# Recognition of a bacterial GIY-YIG domain by an antibody Fv

A tyrosine on a loop of the target, a bacterial GIY-YIG domain-containing protein, lay where the heavy and light chains of an antibody Fv met, offering a ring for packing and a hydroxyl for hydrogen bonding. All structures and binding effects described here were computed, and only experiments could confirm them.

Target: MFYVYVLKSKKDGGLYIGCTNDLKKRIEGHNAGKSSYTKKYIPWQLIYYEAFISKEDAYSREHALKYNAQGLRRLKERLRYTLAQVM

Starting Fv: VH: QVQLVQSGAEVKKPGASVKVSCKASGYTSTKYNMNWMRQAPGQGLEWMGWIGPANGFTTYADKFQGRVTFTLDTSISTAYMELSRLRSDDTAVYYCARPSDDDEDFDIIDIWGQGTLVTVSS VL: DVVMTQSPLSLPVTLGQPASISCRSSQSLSDYLPFYELHWYLQKPGQSPQLLIYEADDRFSGVPDRFSGSGSGTDFTLKISRVEAEDVGVYYCMQDLLGLPTFGQGTKLEIK

A model of the two together, with the target as the first chain:
């Protein structure tokens, strides 16, 4: 299984999108400072993921979320309570 | 480390096309886009677009839409940029650039080809 | 399109003195993923561009600590604490929001 996942920083509330075949190990790696993008904003919390059998489908989905403002905006709307924390 | 090696300089006449190659030496991930930039003599950098190797999607800057085509040959780790209906103001150094594979979570452009001079003259 | 505006466009500096380059975006860069979609490149004479600073304030591997970046939103700054002869070249800021890069005009740094 390949996972396209969304993390929220507990430091500044920002979001990070990634792709992995091992969610638990990857999140532990982010919080251990093993990634250039995410080490600055530790700690990170997993808030959403999608699962795919095909690696290519997962990469295509990750790419769409990173590079298509409309796709990301729609996802943020589905997560509005998660992102707001005040609801 | 991954290096990007581009094809040699070209001289073209107006109305012709040019195809620049960019070969990745070493192993590269299919996760990251290959970007194309150009730089006219004495001018700044200008982004032309990218091709996504995992999904084959292309995005072209508006200025080049309809004149540029990006392709990939993954069997030889080579990207191509073809610019058609050349004009004298297309004279520039053309670069390919992409993120390295050194960190799977690092998608910032950090490796550049050496550049290919394309001269368009009558 | 996000327009990036650099200032100054020409920057003569005495060896050993500080230098500062400003970059302003036509829209906020702080509201998207990943954070701070602003990067700095140096193009030394006759070379391809090289990454100096990514995500506004992170030094790329091998970049000396005399280089620092700062800023958020629409206003960003690159600083060199003590200019050396090897720092000569053209400095570009670049934003890549949603994978649609745009560059500033460039700032040519020269030793006077």
């Amino acid at each position: 299984m390949f996972y396209v996942y969304v993390l929220k920083s507990k430091k500044d509330g920002g979001l990070y999108i990634g792709c992995t075949n091992d969610l638990k190990k990857r999140i532990e790696g982010h919080n251990a400072g093993k990634s250039s993008y995410t080490k600055k904003y530790i700690p990170w919390q997993l808030i959403y993921y999608e699962a795919f059998i095909s690696k290519e489908d997962a990469y295509s989905r990750e790419h769409a979320l990173k590079y298509n403002a409309q796709g990301l905006r729609r996802l943020k709307e589905r997560l509005r309570y998660t992102l707001a924390q005040v609801m | 480390q991954v290096q990007l090696v581009q094809s040699g300089a070209e001289v073209k006449k107006p109305g012709a096309s040019v195809k620049v190659s960019c070969k990745a030496s070493g192993y590269t991930s299919t996760k990251y886009n290959m970007n194309w930039m150009r730089q006219a003599p004495g001018q700044g950098l200008e982004w032309m677009g990218w091709i996504g190797p995992a999904n084959g999607f292309t995005t072209y800057a508006d200025k080049f839409q309809g004149r540029v085509t990006f392709t990939l040959d993954t069997s030889i780790s080579t990207a191509y940029m073809e610019l058609s209906r050349l004009r004298s103001d297309d004279t520039a150094v053309y670069y390919c650039a992409r993120p390295s594979d050194d960190d799977e979570d690092f998608d910032i452009i950090d490796i550049w080809g050496q550049g290919t001079l394309v001269t368009v003259s009558s | 399109d996000v327009v990036m505006t650099q200032s100054p466009l020409s920057l003569p500096v005495t060896l050993g003195q500080p230098a500062s380059i400003s970059c302003r975006s036509s829209q906020s860069l702080s509201d998207y993923l990943p954070f701070y979609e602003l990067h700095w490149y140096l193009q030394k004479p006759g070379q391809s561009p090289q990454l100096l600073i990514y995500e506004a304030d992170d030094r790329f591997s091998g970049v000396p600590d005399r280089f620092s970046g700062s800023g958020s939103g629409t206003d960003f700054t690159l600083k060199i604490s003590r200019v050396e002869a090897e720092d000569v070249g053209v400095y570009y800021c670049m934003q890549d929001l949603l994978g649609l890069p745009t560059f500033g005009q460039g700032t040519k740094l020269e030793i006077k």

Numbering is sequential along each chain, with antibody residues marked heavy or light. The tyrosine, target Tyr37, initially touched heavy CDR-H3 and light CDR-L2. Heavy CDR-H1 and CDR-H2 faced the helix bearing target His63, while light CDR-L1 reached the strand around target Leu15.

## 1. Heavy Phe57 to Glu

Changing heavy Phe57 to Glu in CDR-H2 left predicted binding about the same. The phenylalanine had no lasting contact and the glutamate only grazed target His63, suggesting a peripheral position. The starting Fv remained the working design.

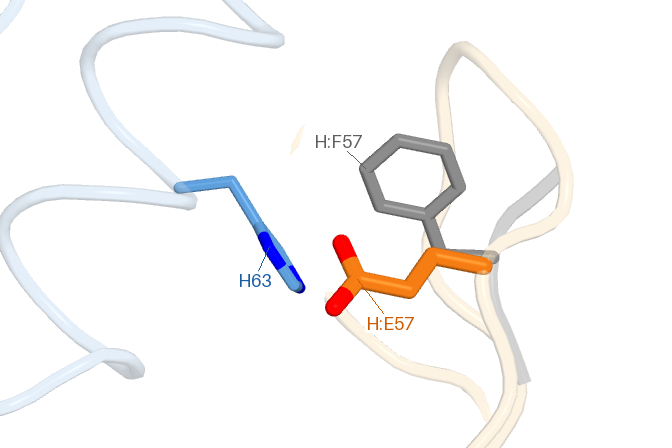
Heavy Phe57 to Glu beside target His63, with the old side chain gray, the new one orange and the target blue. The close-ups each come from a single predicted structure, whose polar contacts are dashed; the text goes by what most predictions agree on, which may be fewer bonds.

## 2. Heavy Asp103 to Ile, light Phe35 to Gly

Heavy Asp103 to Ile with light Phe35 to Gly weakened predicted binding. The CDR-H3 aspartate had hydrogen-bonded to target Ser36, and the CDR-L1 ring had rested on target Gly14. Isoleucine lacks a polar side chain and glycine offers little packing surface, but no reliable pose showed which mattered.

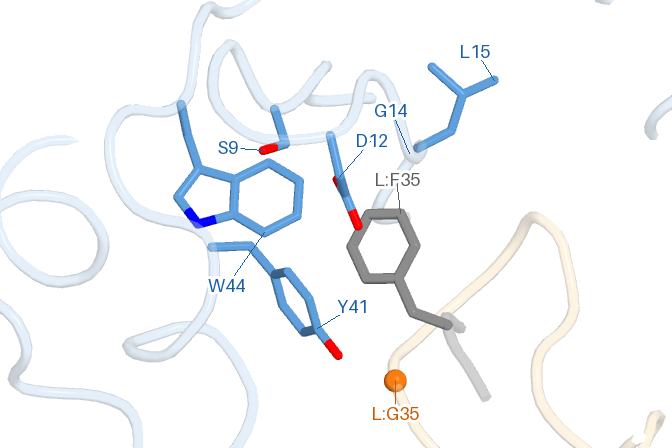
Light Phe35 to Gly near target Gly14, Leu15 and Tyr41.

## 3. Light Tyr54 to Phe, light Glu55 to Arg

With light Tyr54 changed to Phe and light Glu55 to Arg, predicted binding was weaker. The framework tyrosine had brushed target Ser36, while the CDR-L2 glutamate lay against target Tyr37. The lost hydroxyl or the reversed charge could have been responsible; the new contacts were uncertain.

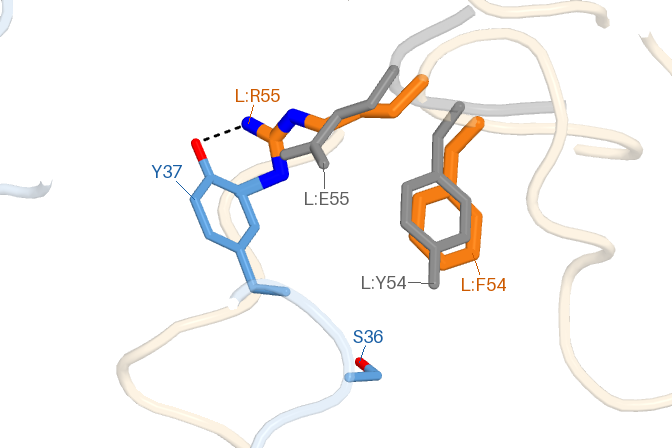
Light Tyr54 to Phe and Glu55 to Arg beside target Ser36 and Tyr37.

## 4. Heavy Asn33 to Ser

Heavy Asn33 to Ser, alone, gave weaker predicted binding. This CDR-H1 amide had hydrogen-bonded to target His63. Serine may have been too short to preserve the bond, although the variant could not be placed reliably.

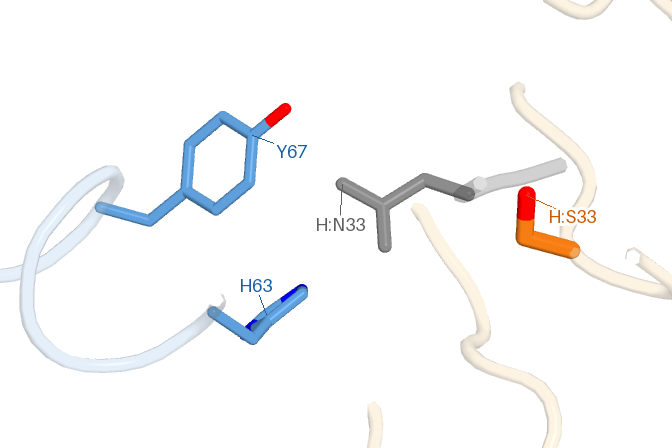
Heavy Asn33 to Ser, laid onto the earlier pose, near target His63 and Tyr67.

## 5. Heavy Asp103 to Trp, light Phe35 to Val

Combining heavy Asp103 to Trp with light Phe35 to Val weakened predicted binding. Both the hydrogen-bonding partner of target Ser36 and the ring against target Gly14 were again replaced. Without a dependable pose or separate changes, their contributions remained entangled.

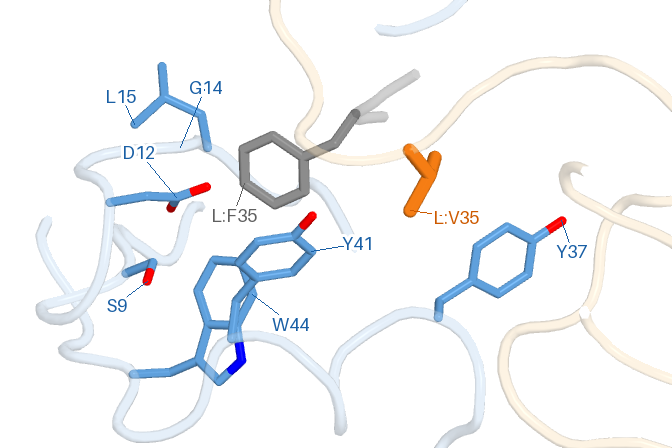
Light Phe35 to Val near target Gly14, Tyr37 and Tyr41.

## 6. Light Asp31 to Ile, light Leu98 to Ile

Changing both light Asp31 and light Leu98 to Ile made predicted binding weaker. The CDR-L1 aspartate had scarcely reached target Lys76, and the CDR-L3 leucine had leaned on target Ala69. These modest contacts did not explain the loss, and the new arrangement was unresolved.

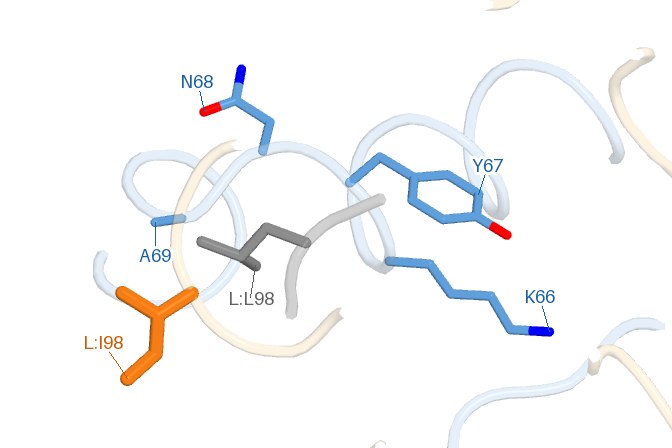
Light Leu98 to Ile, overlaid on the earlier pose, beside target Tyr67 and Ala69.

## 7. Heavy Lys31 to Asn, light Asp58 to Thr

For heavy Lys31 to Asn with light Asp58 to Thr, predicted binding was weaker. The CDR-H1 lysine had formed a salt bridge with target Glu62, as had the CDR-L2 aspartate with target Lys40. Neutral replacements presumably forfeited those attractions, though no trustworthy pose emerged.

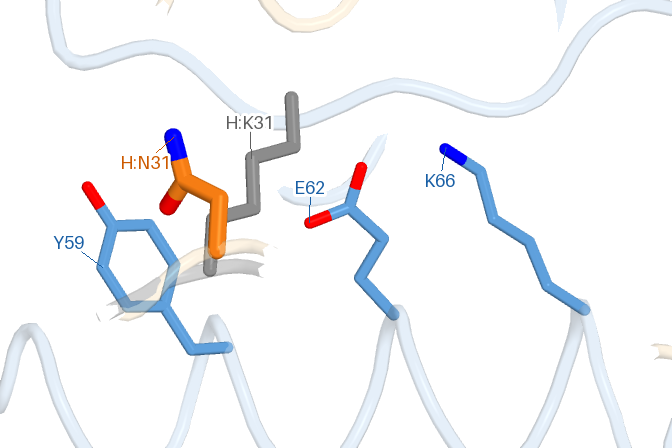
Heavy Lys31 to Asn, placed on the earlier pose, near target Tyr59, Glu62 and Lys66.

## 8. Heavy Asp105 to Gly, light Tyr36 to Val

Heavy Asp105 to Gly and light Tyr36 to Val together weakened predicted binding. The CDR-H3 aspartate had paired with target Arg26, hydrogen-bonded to target Tyr16 and nestled against target His30 and Ser35. The CDR-L1 tyrosine had no steady target contact. Lost interactions or altered loop shapes were both plausible, since the variant's placement was uncertain.

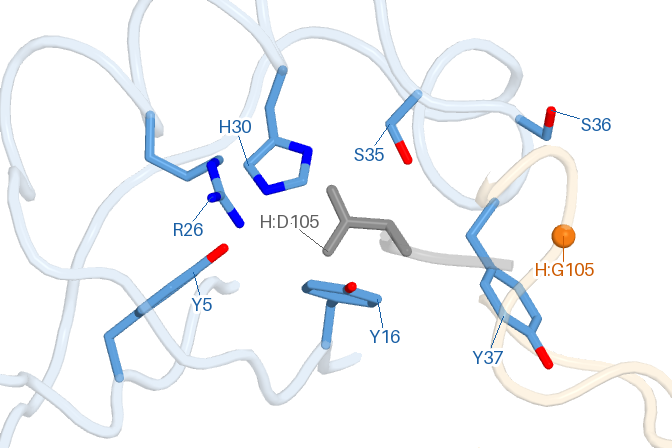
Heavy Asp105 to Gly, superimposed on the earlier pose, among target Tyr16, Arg26 and His30.

## 9. Heavy Asp105 to Tyr, light Glu55 to Leu

Heavy Asp105 to Tyr with light Glu55 to Leu left predicted binding essentially unchanged. In a shifted pose, the tyrosine hydrogen-bonded to target Arg26 and spread across target Gly29, His30, Lys34 and Ser35, while the leucine met target Tyr37. New packing may have offset the lost salt bridge. The starting Fv was still the working design.

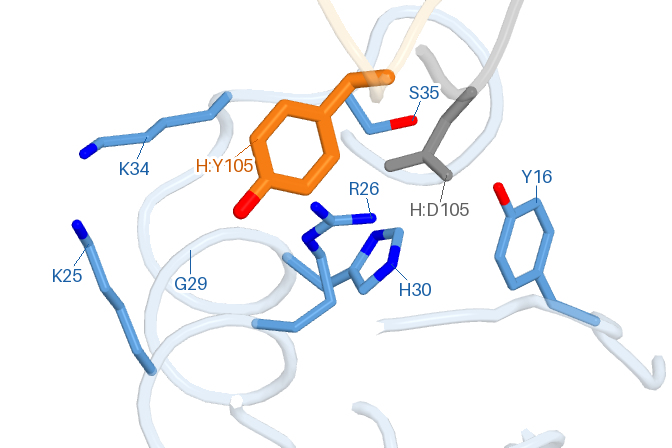
Heavy Asp105 to Tyr among target Arg26, Gly29, His30 and Ser35.

## 10. Heavy Lys31 to Arg, light Ser30 to Arg

When heavy Lys31 and light Ser30 both changed to Arg, predicted binding was stronger. Heavy Arg31 kept the salt bridge to target Glu62 and added packing against target Tyr59, though still near the like charge of target Lys66. Light Arg30 in CDR-L1 paired with target Asp12, where serine had no lasting contact. The pose shifted, and light Tyr32 hydrogen-bonded to target Leu15, backbone to backbone. Either arginine could have helped, and both entered the working design.

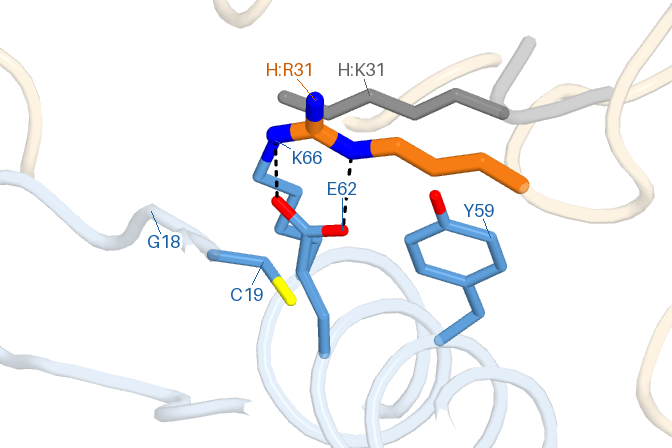
Heavy Lys31 to Arg near target Tyr59, Glu62 and Lys66.

## 11. Heavy Arg31 to Tyr

Heavy Arg31 to Tyr weakened predicted binding. The pose was doubtful, but a neutral ring could not replace the salt bridge to target Glu62. The position appeared to prefer a positive charge, consistent with the earlier asparagine variant.

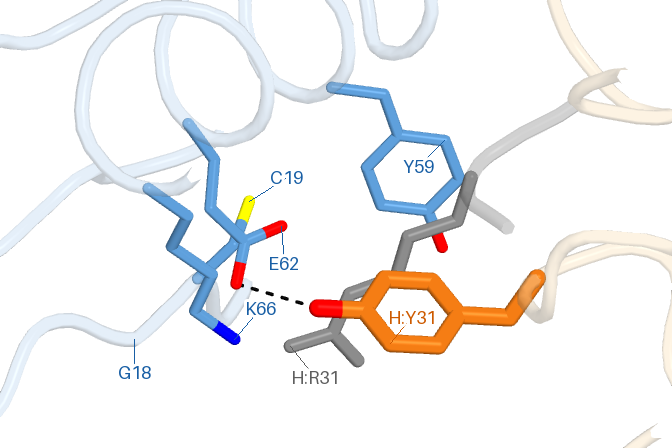
Heavy Arg31 to Tyr near target Tyr59 and Glu62.

## 12. Light Tyr32 to Phe, light Glu55 to Gly

Light Tyr32 to Phe with light Glu55 to Gly made little difference to predicted binding. Phenylalanine preserved the CDR-L1 backbone bond to target Leu15 and packing against target Leu72, neither requiring a hydroxyl, but lost target Ile17. Glycine gave up contact with target Tyr37. The contacts did not explain this tolerance, and neither change was kept.

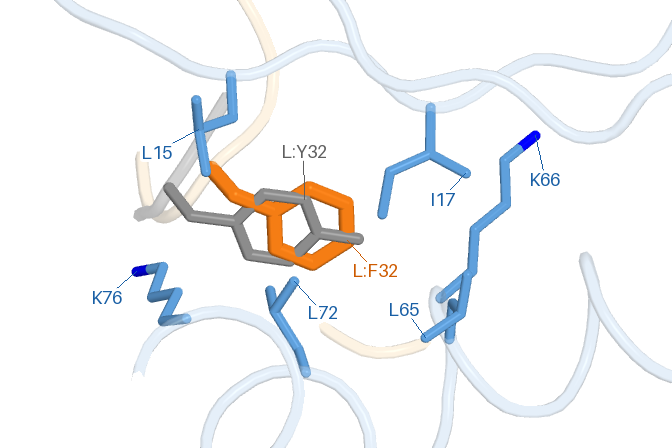
Light Tyr32 to Phe among target Leu15, Ile17 and Leu72.

## 13. Light Glu55 to Leu

On its own, light Glu55 to Leu strengthened predicted binding. Glutamate had touched target Tyr37; leucine covered target Ser36 as well, and light Asp58 gained a salt bridge to target Lys39. A nonpolar side chain probably suited the ring better. In variant 9, the accompanying change or different background may have masked this benefit. The leucine was carried forward.

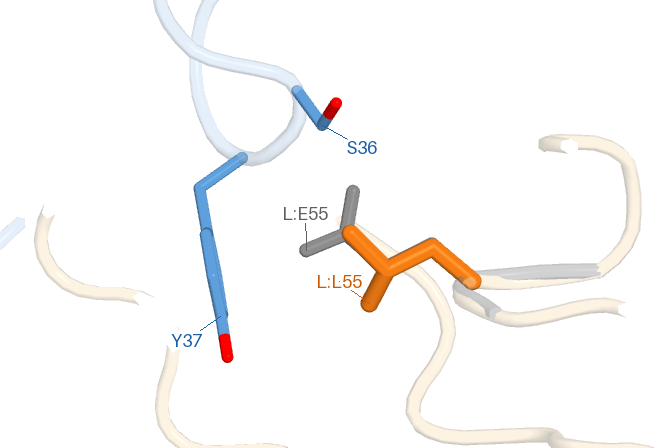
Light Glu55 to Leu beside target Ser36 and Tyr37.

## 14. Light Pro34 to Thr

After light Pro34 changed to Thr, predicted binding was comparable. The CDR-L1 proline had rested against target Tyr41 and Trp44, its backbone hydrogen-bonding to the former. Threonine settled against target Gly14 instead, perhaps compensating. The working design retained proline.

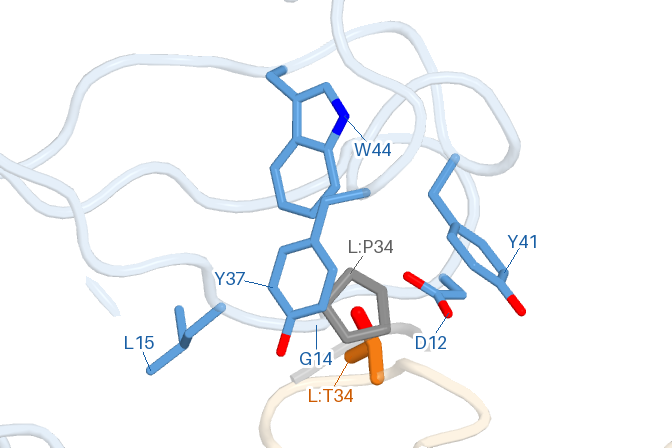
Light Pro34 to Thr near target Gly14, Tyr41 and Trp44.

## 15. Heavy Ile108 to Gln, light Asp58 to Glu

Heavy Ile108 to Gln with light Asp58 to Glu gave stronger predicted binding. In CDR-H3, a hydrogen bond replaced packing against target Tyr37. The longer light-chain acid kept its salt bridge to target Lys39, added another to target Lys40 and touched target Ser36. Polarity, reach or both may have helped, and the pair joined the working design.

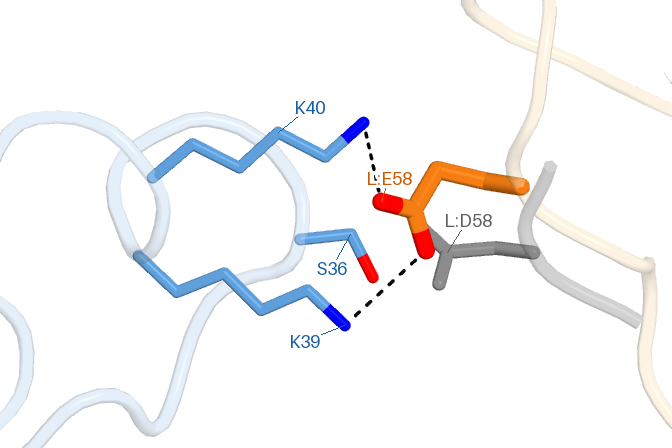
Light Asp58 to Glu beside target Ser36, Lys39 and Lys40.

## 16. Heavy Asn33 to Pro, heavy Glu104 to Pro

Changing heavy Asn33 and heavy Glu104 to Pro made predicted binding far weaker. Heavy Pro33 merely skimmed target His63, losing the hydrogen bond, while heavy Pro104 in CDR-H3 pressed against target Arg26, which glutamate had only grazed. The loss echoed variant 4, although either proline could also have strained the backbone. Both were discarded.

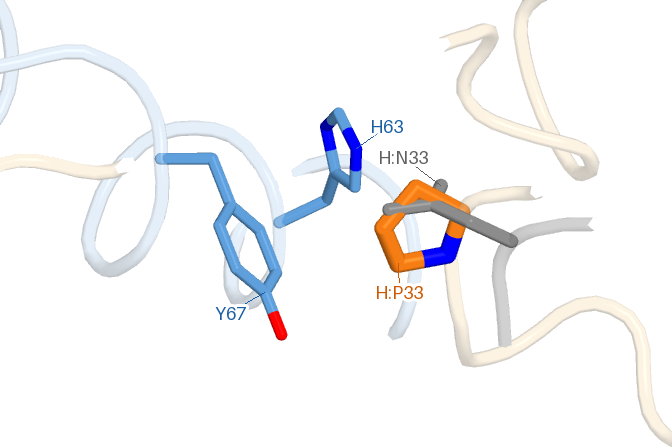
Heavy Asn33 to Pro near target His63 and Tyr67.

## 17. Heavy Gly52 to Phe

With heavy Gly52 changed to Phe, predicted binding was far stronger. The CDR-H2 glycine had hardly reached target His63, whereas the ring lay across target Tyr59, Ser60 and His63, apparently filling vacant space against the helix. Elsewhere, heavy Glu104 gained a salt bridge to target Arg26, while heavy Asp105 lost a hydrogen bond to target Tyr5 and packing against target Tyr16. The change was kept.

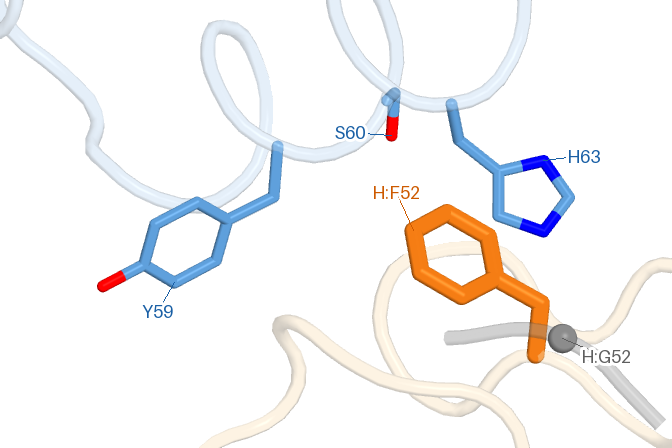
Heavy Gly52 to Phe beside target Tyr59, Ser60 and His63.

## What the predictions favored

The best design combined heavy Arg31, Phe52 and Gln108 with light Arg30, Leu55 and Glu58. Its interface was confidently modelled, and its predicted binding was far stronger than at the start.

Final Fv: VH: QVQLVQSGAEVKKPGASVKVSCKASGYTSTRYNMNWMRQAPGQGLEWMGWIFPANGFTTYADKFQGRVTFTLDTSISTAYMELSRLRSDDTAVYYCARPSDDDEDFDQIDIWGQGTLVTVSS VL: DVVMTQSPLSLPVTLGQPASISCRSSQSLRDYLPFYELHWYLQKPGQSPQLLIYLADERFSGVPDRFSGSGSGTDFTLKISRVEAEDVGVYYCMQDLLGLPTFGQGTKLEIK

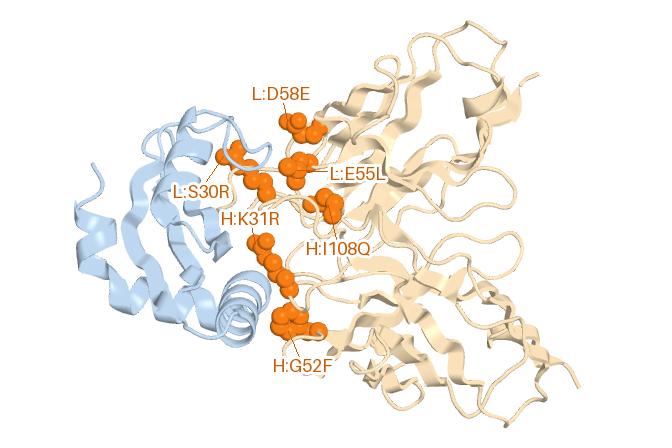
The final complex, with the target pale blue, the Fv pale orange and side chains differing from the start as orange spheres.

Along the target's His63 helix, the predictions favored an aromatic ring at heavy 52, a hydrogen-bonding amide at heavy 33 and a positive charge at heavy 31. Around target Tyr37 they favored leucine at light 55 and, jointly, glutamine at heavy 108 and a long acid at light 58. Acids at heavy 104, 105 and 107 answered target Arg26 and Lys66, light Arg30 met target Asp12, and rings at light 32 and 35 supplied packing.

Changes to avoid included shortening heavy Asn33 and removing the charge at heavy 31. Evidence from paired changes also argued against prolines at heavy 33 and 104, and against replacing heavy Asp103 with a hydrophobic residue while shrinking light Phe35.